# Substitutions in a minibinder against an Actinomycetota methyltransferase

The target is a methyltransferase from Actinomycetota, or possibly one domain of it.

Target sequence: MTDHRADPGPDHPQLRDYVAWHAAYDDHESSLSVRLRHVQQAILEWLDRTPGSVRVLSVCAGQGHDILGALQARGRNDRARVSGALVEIYPINAAVARRRIAQLDLALNVVQADAGTTATYVDLIPADLLLLSGIMGNISASDIERLVHVARQLCAPGATVIWTRGAQDPDLGTDIRRWFNQAGFEELSCEEWIEGTGMRVGVNRLNTPPQQLHPGELIFTFYR

Starting binder: SEEEEIKEELKELIEKFIEKLDERADKKELRKLSKQLLKKMVKMVKYKKLDEEDVLEFMGHVDFYLMQPGDDKEQREIIKKLAKKLKKRLD

The predicted pose of the binder on its target:
Amino acid sequence: MTDHRADPGPDHPQLRDYVAWHAAYDDHESSLSVRLRHVQQAILEWLDRTPGSVRVLSVCAGQGHDILGALQARGRNDRARVSGALVEIYPINAAVARRRIAQLDLALNVVQADAGTTATYVDLIPADLLLLSGIMGNISASDIERLVHVARQLCAPGATVIWTRGAQDPDLGTDIRRWFNQAGFEELSCEEWIEGTGMRVGVNRLNTPPQQLHPGELIFTFYR
Amino acid sequence: SEEEEIKEELKELIEKFIEKLDERADKKELRKLSKQLLKKMVKMVKYKKLDEEDVLEFMGHVDFYLMQPGDDKEQREIIKKLAKKLKKRLD
């Protein structure tokens, strides 16, 4: 980074990455805003029904708009009782999330790591709330099934999982709901955030004993 | 100069953005303004008139506000404070 050429990219890598991300984001803004509202509502309902100190784990957190936005809407007592981690590999997303966490005075850490391997989670579990938002549309069906089964290794007894899936043919939403049931979770809700589209926000609760984490295993790989 | 012209345009655009934010303008309109802001702010970082970190902080809060459902007064106040900081650095 000692090259002083006029190209802003080499001298300002975080700003360069942000510009690229910002351009891609615009293509999906309206659908993402609706999904975000439904995910945030599910988080708020979880907070209302879950007293005491709780631990959150957000997988592929991005800038953390779901959990950080939900906590912003709550008072100091709810913010203070929540701890945990946001796992995000991209430096600009991690940087934005960290700044927001600091501004809200939250006991959350951003872990810049690969969310697709179990080794990442060794010191981040067990979670009382597991967020799997914006993942399942970007990985294969077999990786989704594996992620759902690994979720039990990430959860505390009675933990809640919130997940999202876009519309696909065949409807993997039905398969995902079955996989959660097979993995030991009961379904609390599964709603379409745009009626008739198959775009789903699911909420499941672990009603069987958690599993021990098996570190060093591949969970998923994002499509390229 | 091109630099001075862009700087003055950016200062005016920042003032317009603050005004529209205070008016609780439609988020689609605010998003359009934020894209124009970003283009000029990137140039000002290239000219070493703004710090990359300050631009990223401002845009991150704008993004957070625009992606959030509803209208958060606390977020609007944070964004305005950061916008005024950027404008002052251009003086």

All structures and binding effects here are computed predictions, and experiments might show something different.

## 1. Ser34Tyr and Glu57Trp

In the starting design, the first baseline, Ser34 on helix 2 grazes target His22, and Glu57 on helix 3 grazes target Arg99. The variant is predicted to bind more weakly and is dropped. It has no reliable placement on the target, so contacts cannot show whether either large ring is responsible.

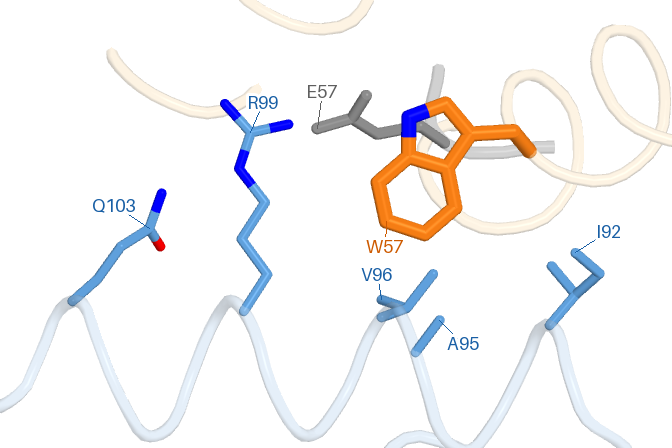
Glu57Trp near target Val96 and Arg99, with the old side chain gray, the new one orange and target residues blue. These views use one predicted model apiece and draw its polar contacts as dashes; only those that persist from model to model count as bonds in the text.

## 2. Glu53Trp and Met67Leu

On helix 3, Glu53 has no lasting target contact, while Met67 rests against target Tyr25 and His65. Predicted affinity rises, and this variant becomes the baseline. Trp53 covers target Pro91, Ile92 and Ala95, and Leu67 keeps only His65. Burying that nonpolar patch plausibly helps, though the two substitutions are not tested separately.

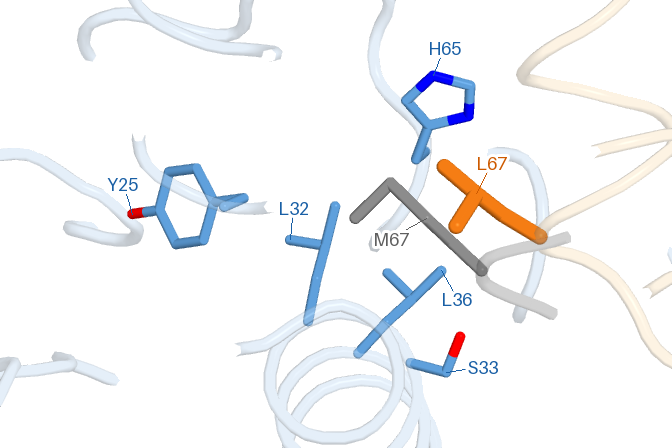
Met67Leu beside target Tyr25, Leu36 and His65.

## 3. Ile78Lys

Ile78 on helix 4 lies against target Arg99. Lysine is predicted to weaken binding greatly, so the baseline stands. No dependable bound structure emerges. A likely cause is that a positive charge replaces a nonpolar contact right beside the positive arginine.

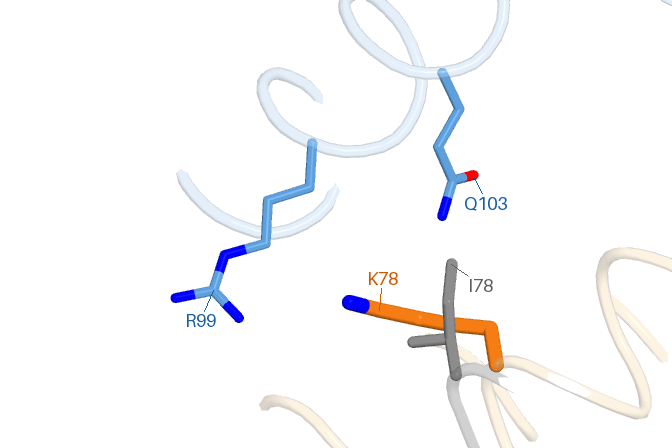
Ile78Lys near target Arg99 and Gln103.

## 4. Glu52Ala and Leu67Asn

Glu52 on helix 3 hydrogen-bonds to target His12 and the backbone of Gln14 and Leu15, while Leu67 touches target His65. The modelled interaction gets much weaker, and neither substitution is kept. The binder's placement is uncertain. Alanine cannot make the glutamate's hydrogen bonds and asparagine is far more polar than leucine, so either could contribute.

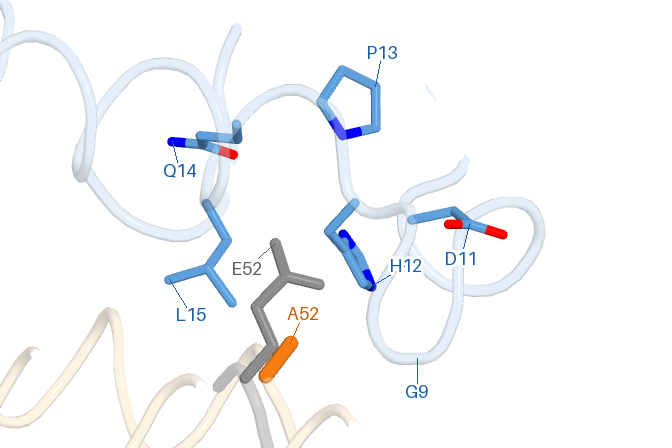
Glu52Ala among target His12, Gln14 and Leu15.

## 5. Lys46Arg and Met59Leu

Lys46 on helix 2 brushes target Asp7, and Met59 on helix 3 leans on target Tyr18. Predicted affinity stays about the same, and the baseline is retained. Arg46 meets target Pro8, while Leu59 still contacts Tyr18. Both substitutions preserve the side chain's character, which probably explains the tolerance.

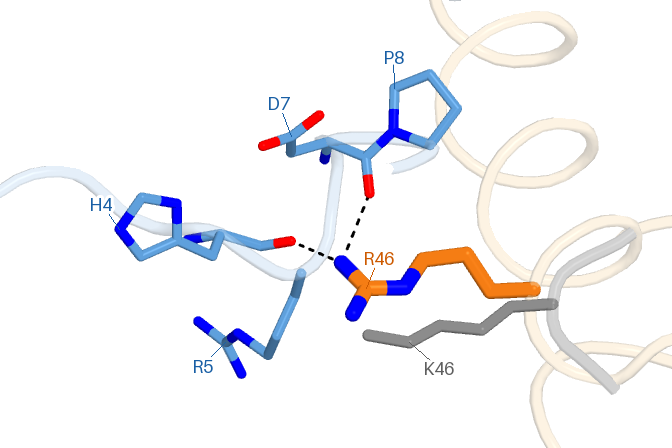
Lys46Arg next to target Asp7 and Pro8.

## 6. Leu67His and Asp72Pro

Leu67 contacts target His65. In the following binder loop, Asp72 hydrogen-bonds to target Gln72 and forms a salt bridge with target Arg100. This variant is predicted to bind far more weakly and is discarded. No convincing complex results. Proline removes the charge and restricts the loop backbone, but the more polar histidine may share the blame.

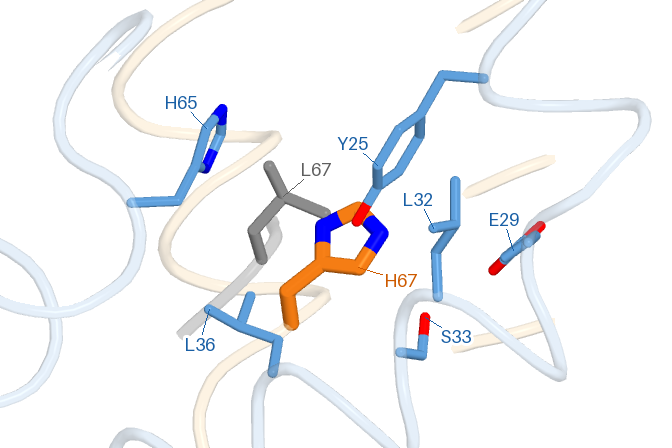
Leu67His near target Tyr25, Leu36 and His65.

## 7. Met59Arg

Met59 sits against the target's aromatic Tyr18. With arginine, predicted affinity falls sharply, so methionine stays. The binder has no well-defined position on the target. Since leucine is tolerated in variant 5, this site seems to need a nonpolar side chain, and burying a charge there is probably costly.

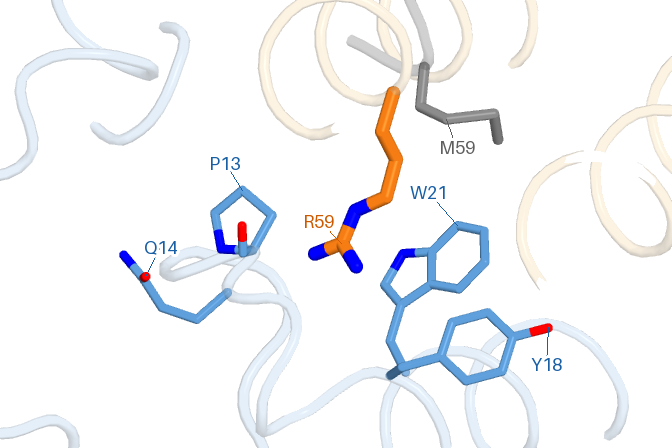
Met59Arg beside target Tyr18 and Trp21.

## 8. Lys81Trp and Leu82Tyr

On helix 4, Lys81 lies near the like-charged target Arg99, which Leu82 only grazes. The modelled interaction is essentially unchanged, and the baseline holds. Trp81 finds no stable partner, and Tyr82 remains marginal. Elsewhere, binder Glu57 loses its salt bridge to Arg99, and binder Glu74 and Gln75 lose packing. These losses may offset any relief of repulsion.

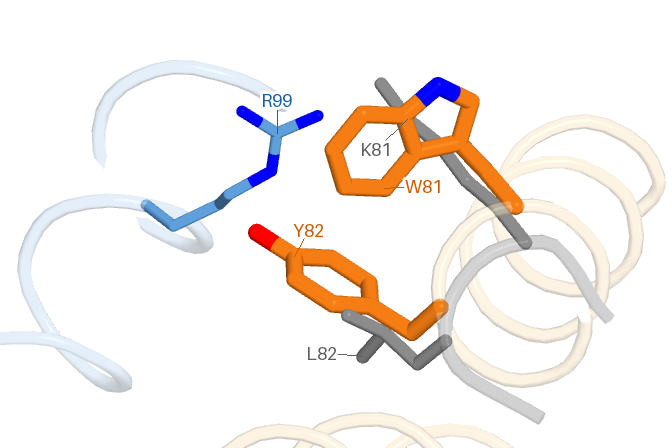
Lys81Trp and Leu82Tyr with target Arg99.

## 9. Gln68Tyr and Ile78Val

Gln68, in the loop after helix 3, hydrogen-bonds to target Gln40, while Ile78 contacts target Arg99. The pair is predicted to strengthen binding and joins the baseline. Tyr68 keeps the Gln40 bond, adds hydrogen bonds to the side chain and backbone of target His65, and lies against target Gly69 and Gln72. Val78 still meets Arg99, though binder Asp72 loses its bond to Gln72. Tyrosine's ring and hydroxyl offer a plausible explanation, but their effect is not isolated.

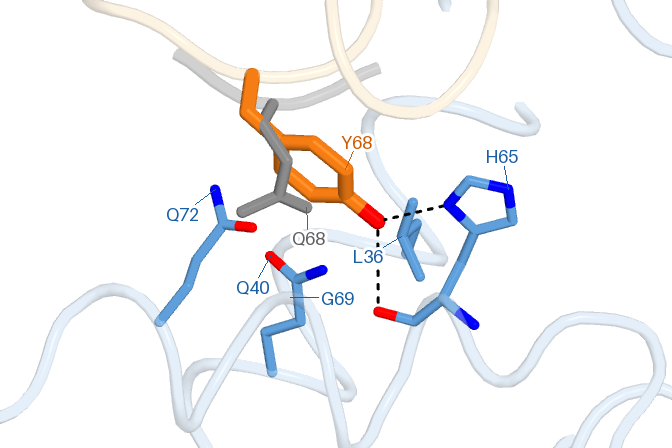
Gln68Tyr among target Gln40, His65, Gly69 and Gln72.

## 10. Val42Met and Gln75His

Val42 on helix 2 nestles against target Ala6, Pro8 and Leu15, and Gln75 on helix 4 hydrogen-bonds to target Gln103. Predicted affinity falls steeply, leaving the baseline as it is. Met42 contacts target Leu15 and Val19, His75 trades the hydrogen bond for packing against target Arg100, and binder Lys46 loses target Asp7 and Pro8. The longer methionine may dislodge the target's N-terminal loop, although the lost Gln103 bond could also matter.

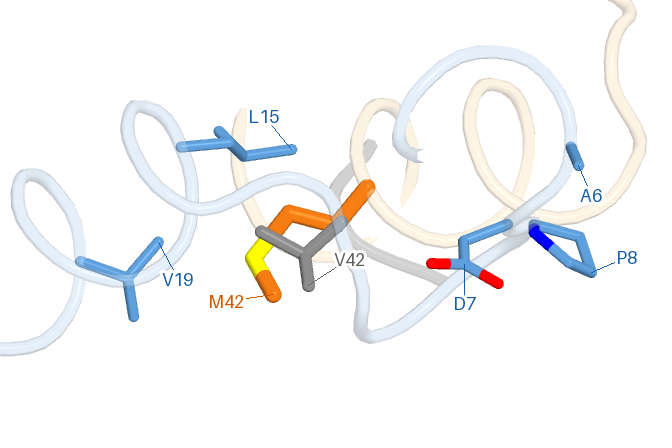
Val42Met near target Ala6, Pro8, Leu15 and Val19.

## 11. Arg31Glu and Gln75Val

Arg31 on helix 2 just reaches target Glu29, and Gln75 bonds to target Gln103. The variant is predicted to bind much more weakly and is set aside. Glu31 only skims target Tyr25, as Val75 does target Arg100, and binder Lys46 and Tyr68 lose their bonds to target Asp7 and Gln40, respectively. Glutamate may be repelled by this acidic stretch of the target, and valine's side chain cannot hydrogen-bond.

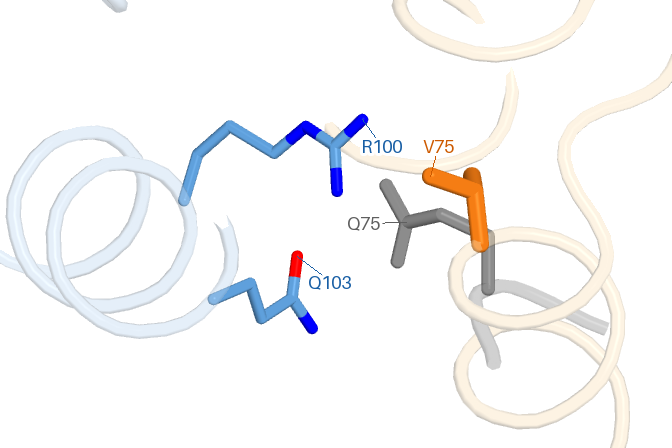
Gln75Val beside target Arg100 and Gln103.

## 12. Gly60Ala and Val78Ala

Gly60 on helix 3 lightly touches target Gln63 and Val96, while Val78 rests on target Arg99. The modelled interaction becomes far weaker, so the baseline stays. Ala60 now contacts Val96, which binder Phe64 loses, and Ala78 no longer reaches Arg99. The added methyl group may crowd the interface, or the shortened residue 78 may give up useful packing.

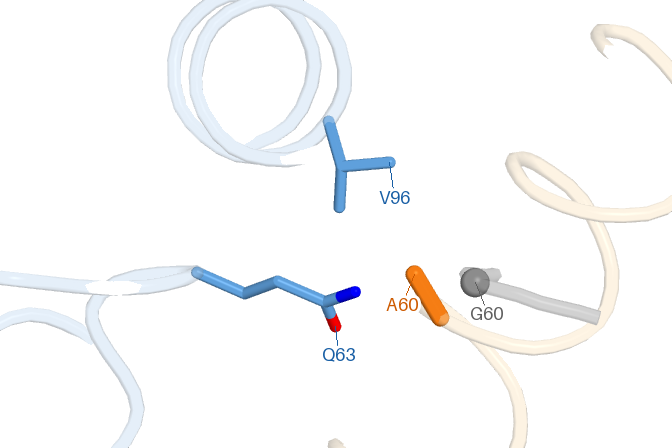
Gly60Ala with target Gln63 and Val96.

## 13. Trp53Asp

Trp53 spans target Pro91, Ile92 and Ala95. Aspartate is predicted to weaken binding and is not adopted. Asp53 touches only Ile92. This single substitution suggests that the patch prefers a broad hydrophobic ring to a small charged group, consistent with variant 2.

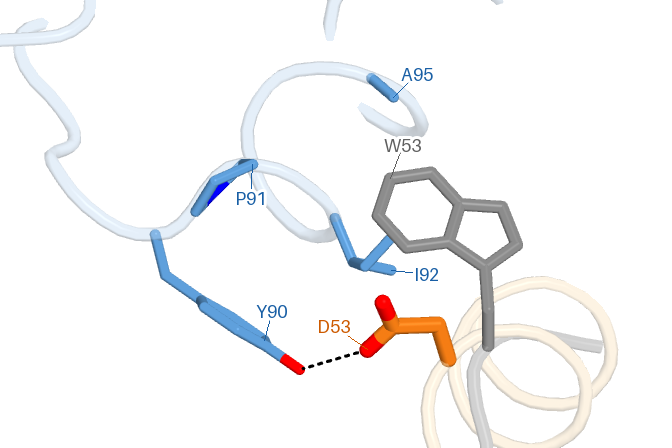
Trp53Asp facing target Pro91, Ile92 and Ala95.

## 14. Phe64Trp

Phe64 on helix 3 sits among target Gln63, His65, Leu68, Val96 and Arg100. The variant is predicted to bind more tightly and becomes the baseline. Trp64 keeps His65, Leu68 and Arg100, exchanging Gln63 and Val96 for target Gly64 and Gly69. Glycines leave the backbone accessible, and the larger indole probably fits that surface better.

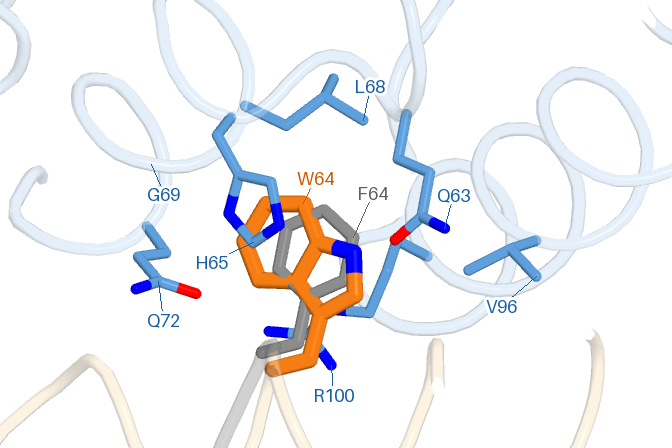
Phe64Trp among target His65, Leu68, Gly69 and Arg100.

## 15. Leu38Arg and Glu57Arg

Leu38 on helix 2 contacts target Tyr18 and His22, and Glu57 forms a salt bridge with target Arg99. Predicted affinity falls a long way, and both substitutions are dropped. There is no trustworthy bound arrangement to inspect. Arg38 would put a charge into hydrophobic packing and Arg57 would turn attraction into repulsion, so either might be responsible.

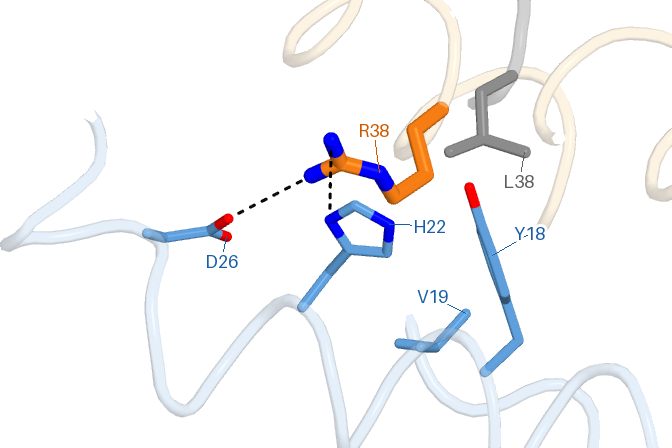
Leu38Arg near target Tyr18, Val19 and His22.

## 16. Glu52Ser and Glu74Thr

Glu52 bonds to target His12 and the backbone of Gln14 and Leu15, while Glu74 on helix 4 touches target Gln103. The pair is predicted to weaken binding greatly and is rejected. Ser52 bonds to target Asp7 instead, binder Val45 loses His12, and Thr74 still meets Gln103. Together with variant 4, this suggests that glutamate's reach and charge suit the start of this target helix, though neither variant changes position 52 alone.

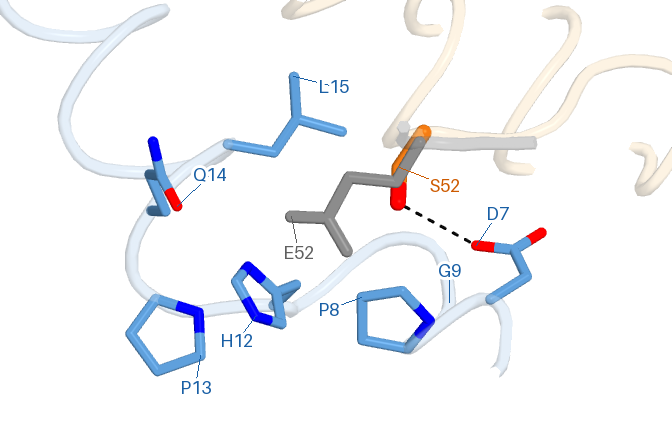
Glu52Ser with target Asp7, His12, Gln14 and Leu15.

## 17. Arg31Tyr and Gln75Thr

In this baseline, Arg31 hydrogen-bonds to target His22, and Gln75 lies along target Arg100 while bonding to Gln103. The modelled interaction gets much weaker, and the baseline is kept. Tyr31 rests against target His22 and Tyr25 without the hydrogen bond, and Thr75 bonds to Arg100 instead of Gln103. The new contacts apparently fail to replace the old ones, but do not clearly explain so large a loss.

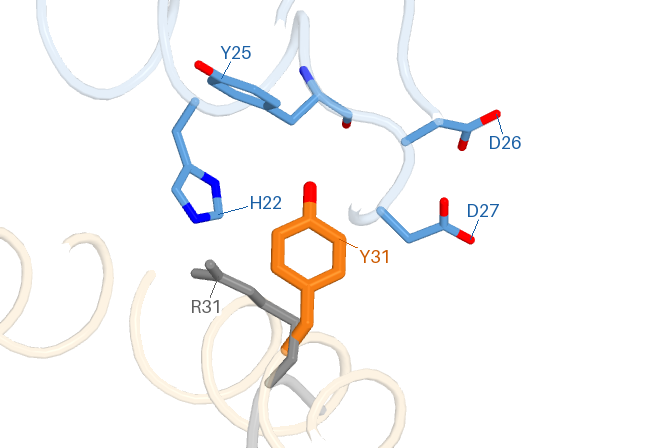
Arg31Tyr beside target His22, Tyr25 and Asp26.

## 18. Gln75Leu

Gln75, which contacts target Arg100 and Gln103, now changes alone. The variant is predicted to bind more weakly, so glutamine remains. Leu75 makes only glancing contact with either partner. Leucine is similar in size but lacks the amide, which points to the Gln103 hydrogen bond, a bond that histidine, valine and threonine also fail to make.

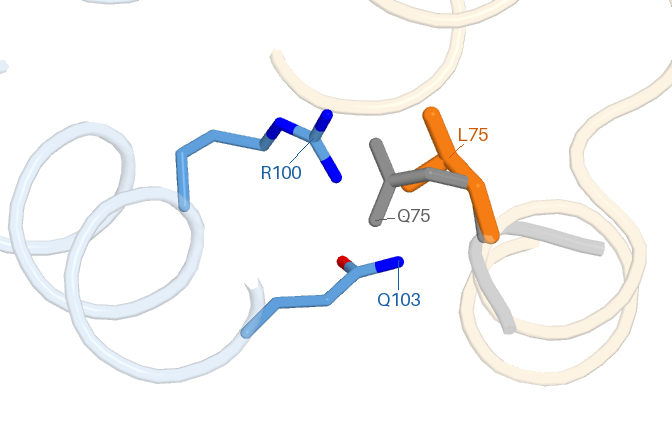
Gln75Leu next to target Arg100 and Gln103.

## The best design

Variant 14 is the best overall, carrying Glu53Trp, Phe64Trp, Met67Leu, Gln68Tyr and Ile78Val. It is predicted to bind far more tightly than the starting design, with a confidently modelled interface.

Final binder: SEEEEIKEELKELIEKFIEKLDERADKKELRKLSKQLLKKMVKMVKYKKLDEWDVLEFMGHVDWYLLYPGDDKEQREVIKKLAKKLKKRLD

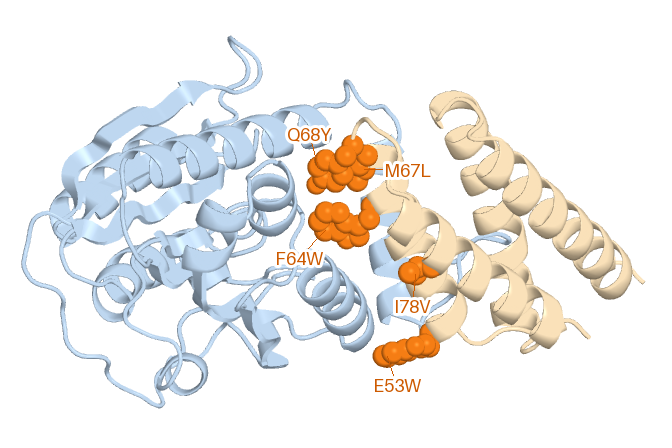
The whole final complex, with the target pale blue, the binder pale orange and the substituted side chains as orange spheres.

## What this target wants from a binder

The predictions favor large aromatic side chains on and just after binder helix 3: tryptophan at 53 over target Pro91, Ile92 and Ala95, tryptophan at 64 beside target His65 and Leu68, and tyrosine at 68 bonding to target Gln40 and His65. Nonpolar residues support them, with Leu38 and methionine or leucine at 59 against target Tyr18, compact Val42 against target Leu15, and valine or isoleucine at 78 against target Arg99.

The favored polar contacts are Glu52 with target His12 and the nearby backbone, Arg31 with target His22, Gln75 with target Gln103, and the acidic Glu57 and Asp72 opposite target Arg99 and Arg100.

Single substitutions argue against positive charge at binder positions 59 and 78, aspartate at 53 and leucine at 75. Paired substitutions argue, less conclusively, against shortening Glu52, enlarging Val42 or Gly60, putting charged or polar residues at 38 or 67, and replacing Arg31 or the acids that face the target's arginines.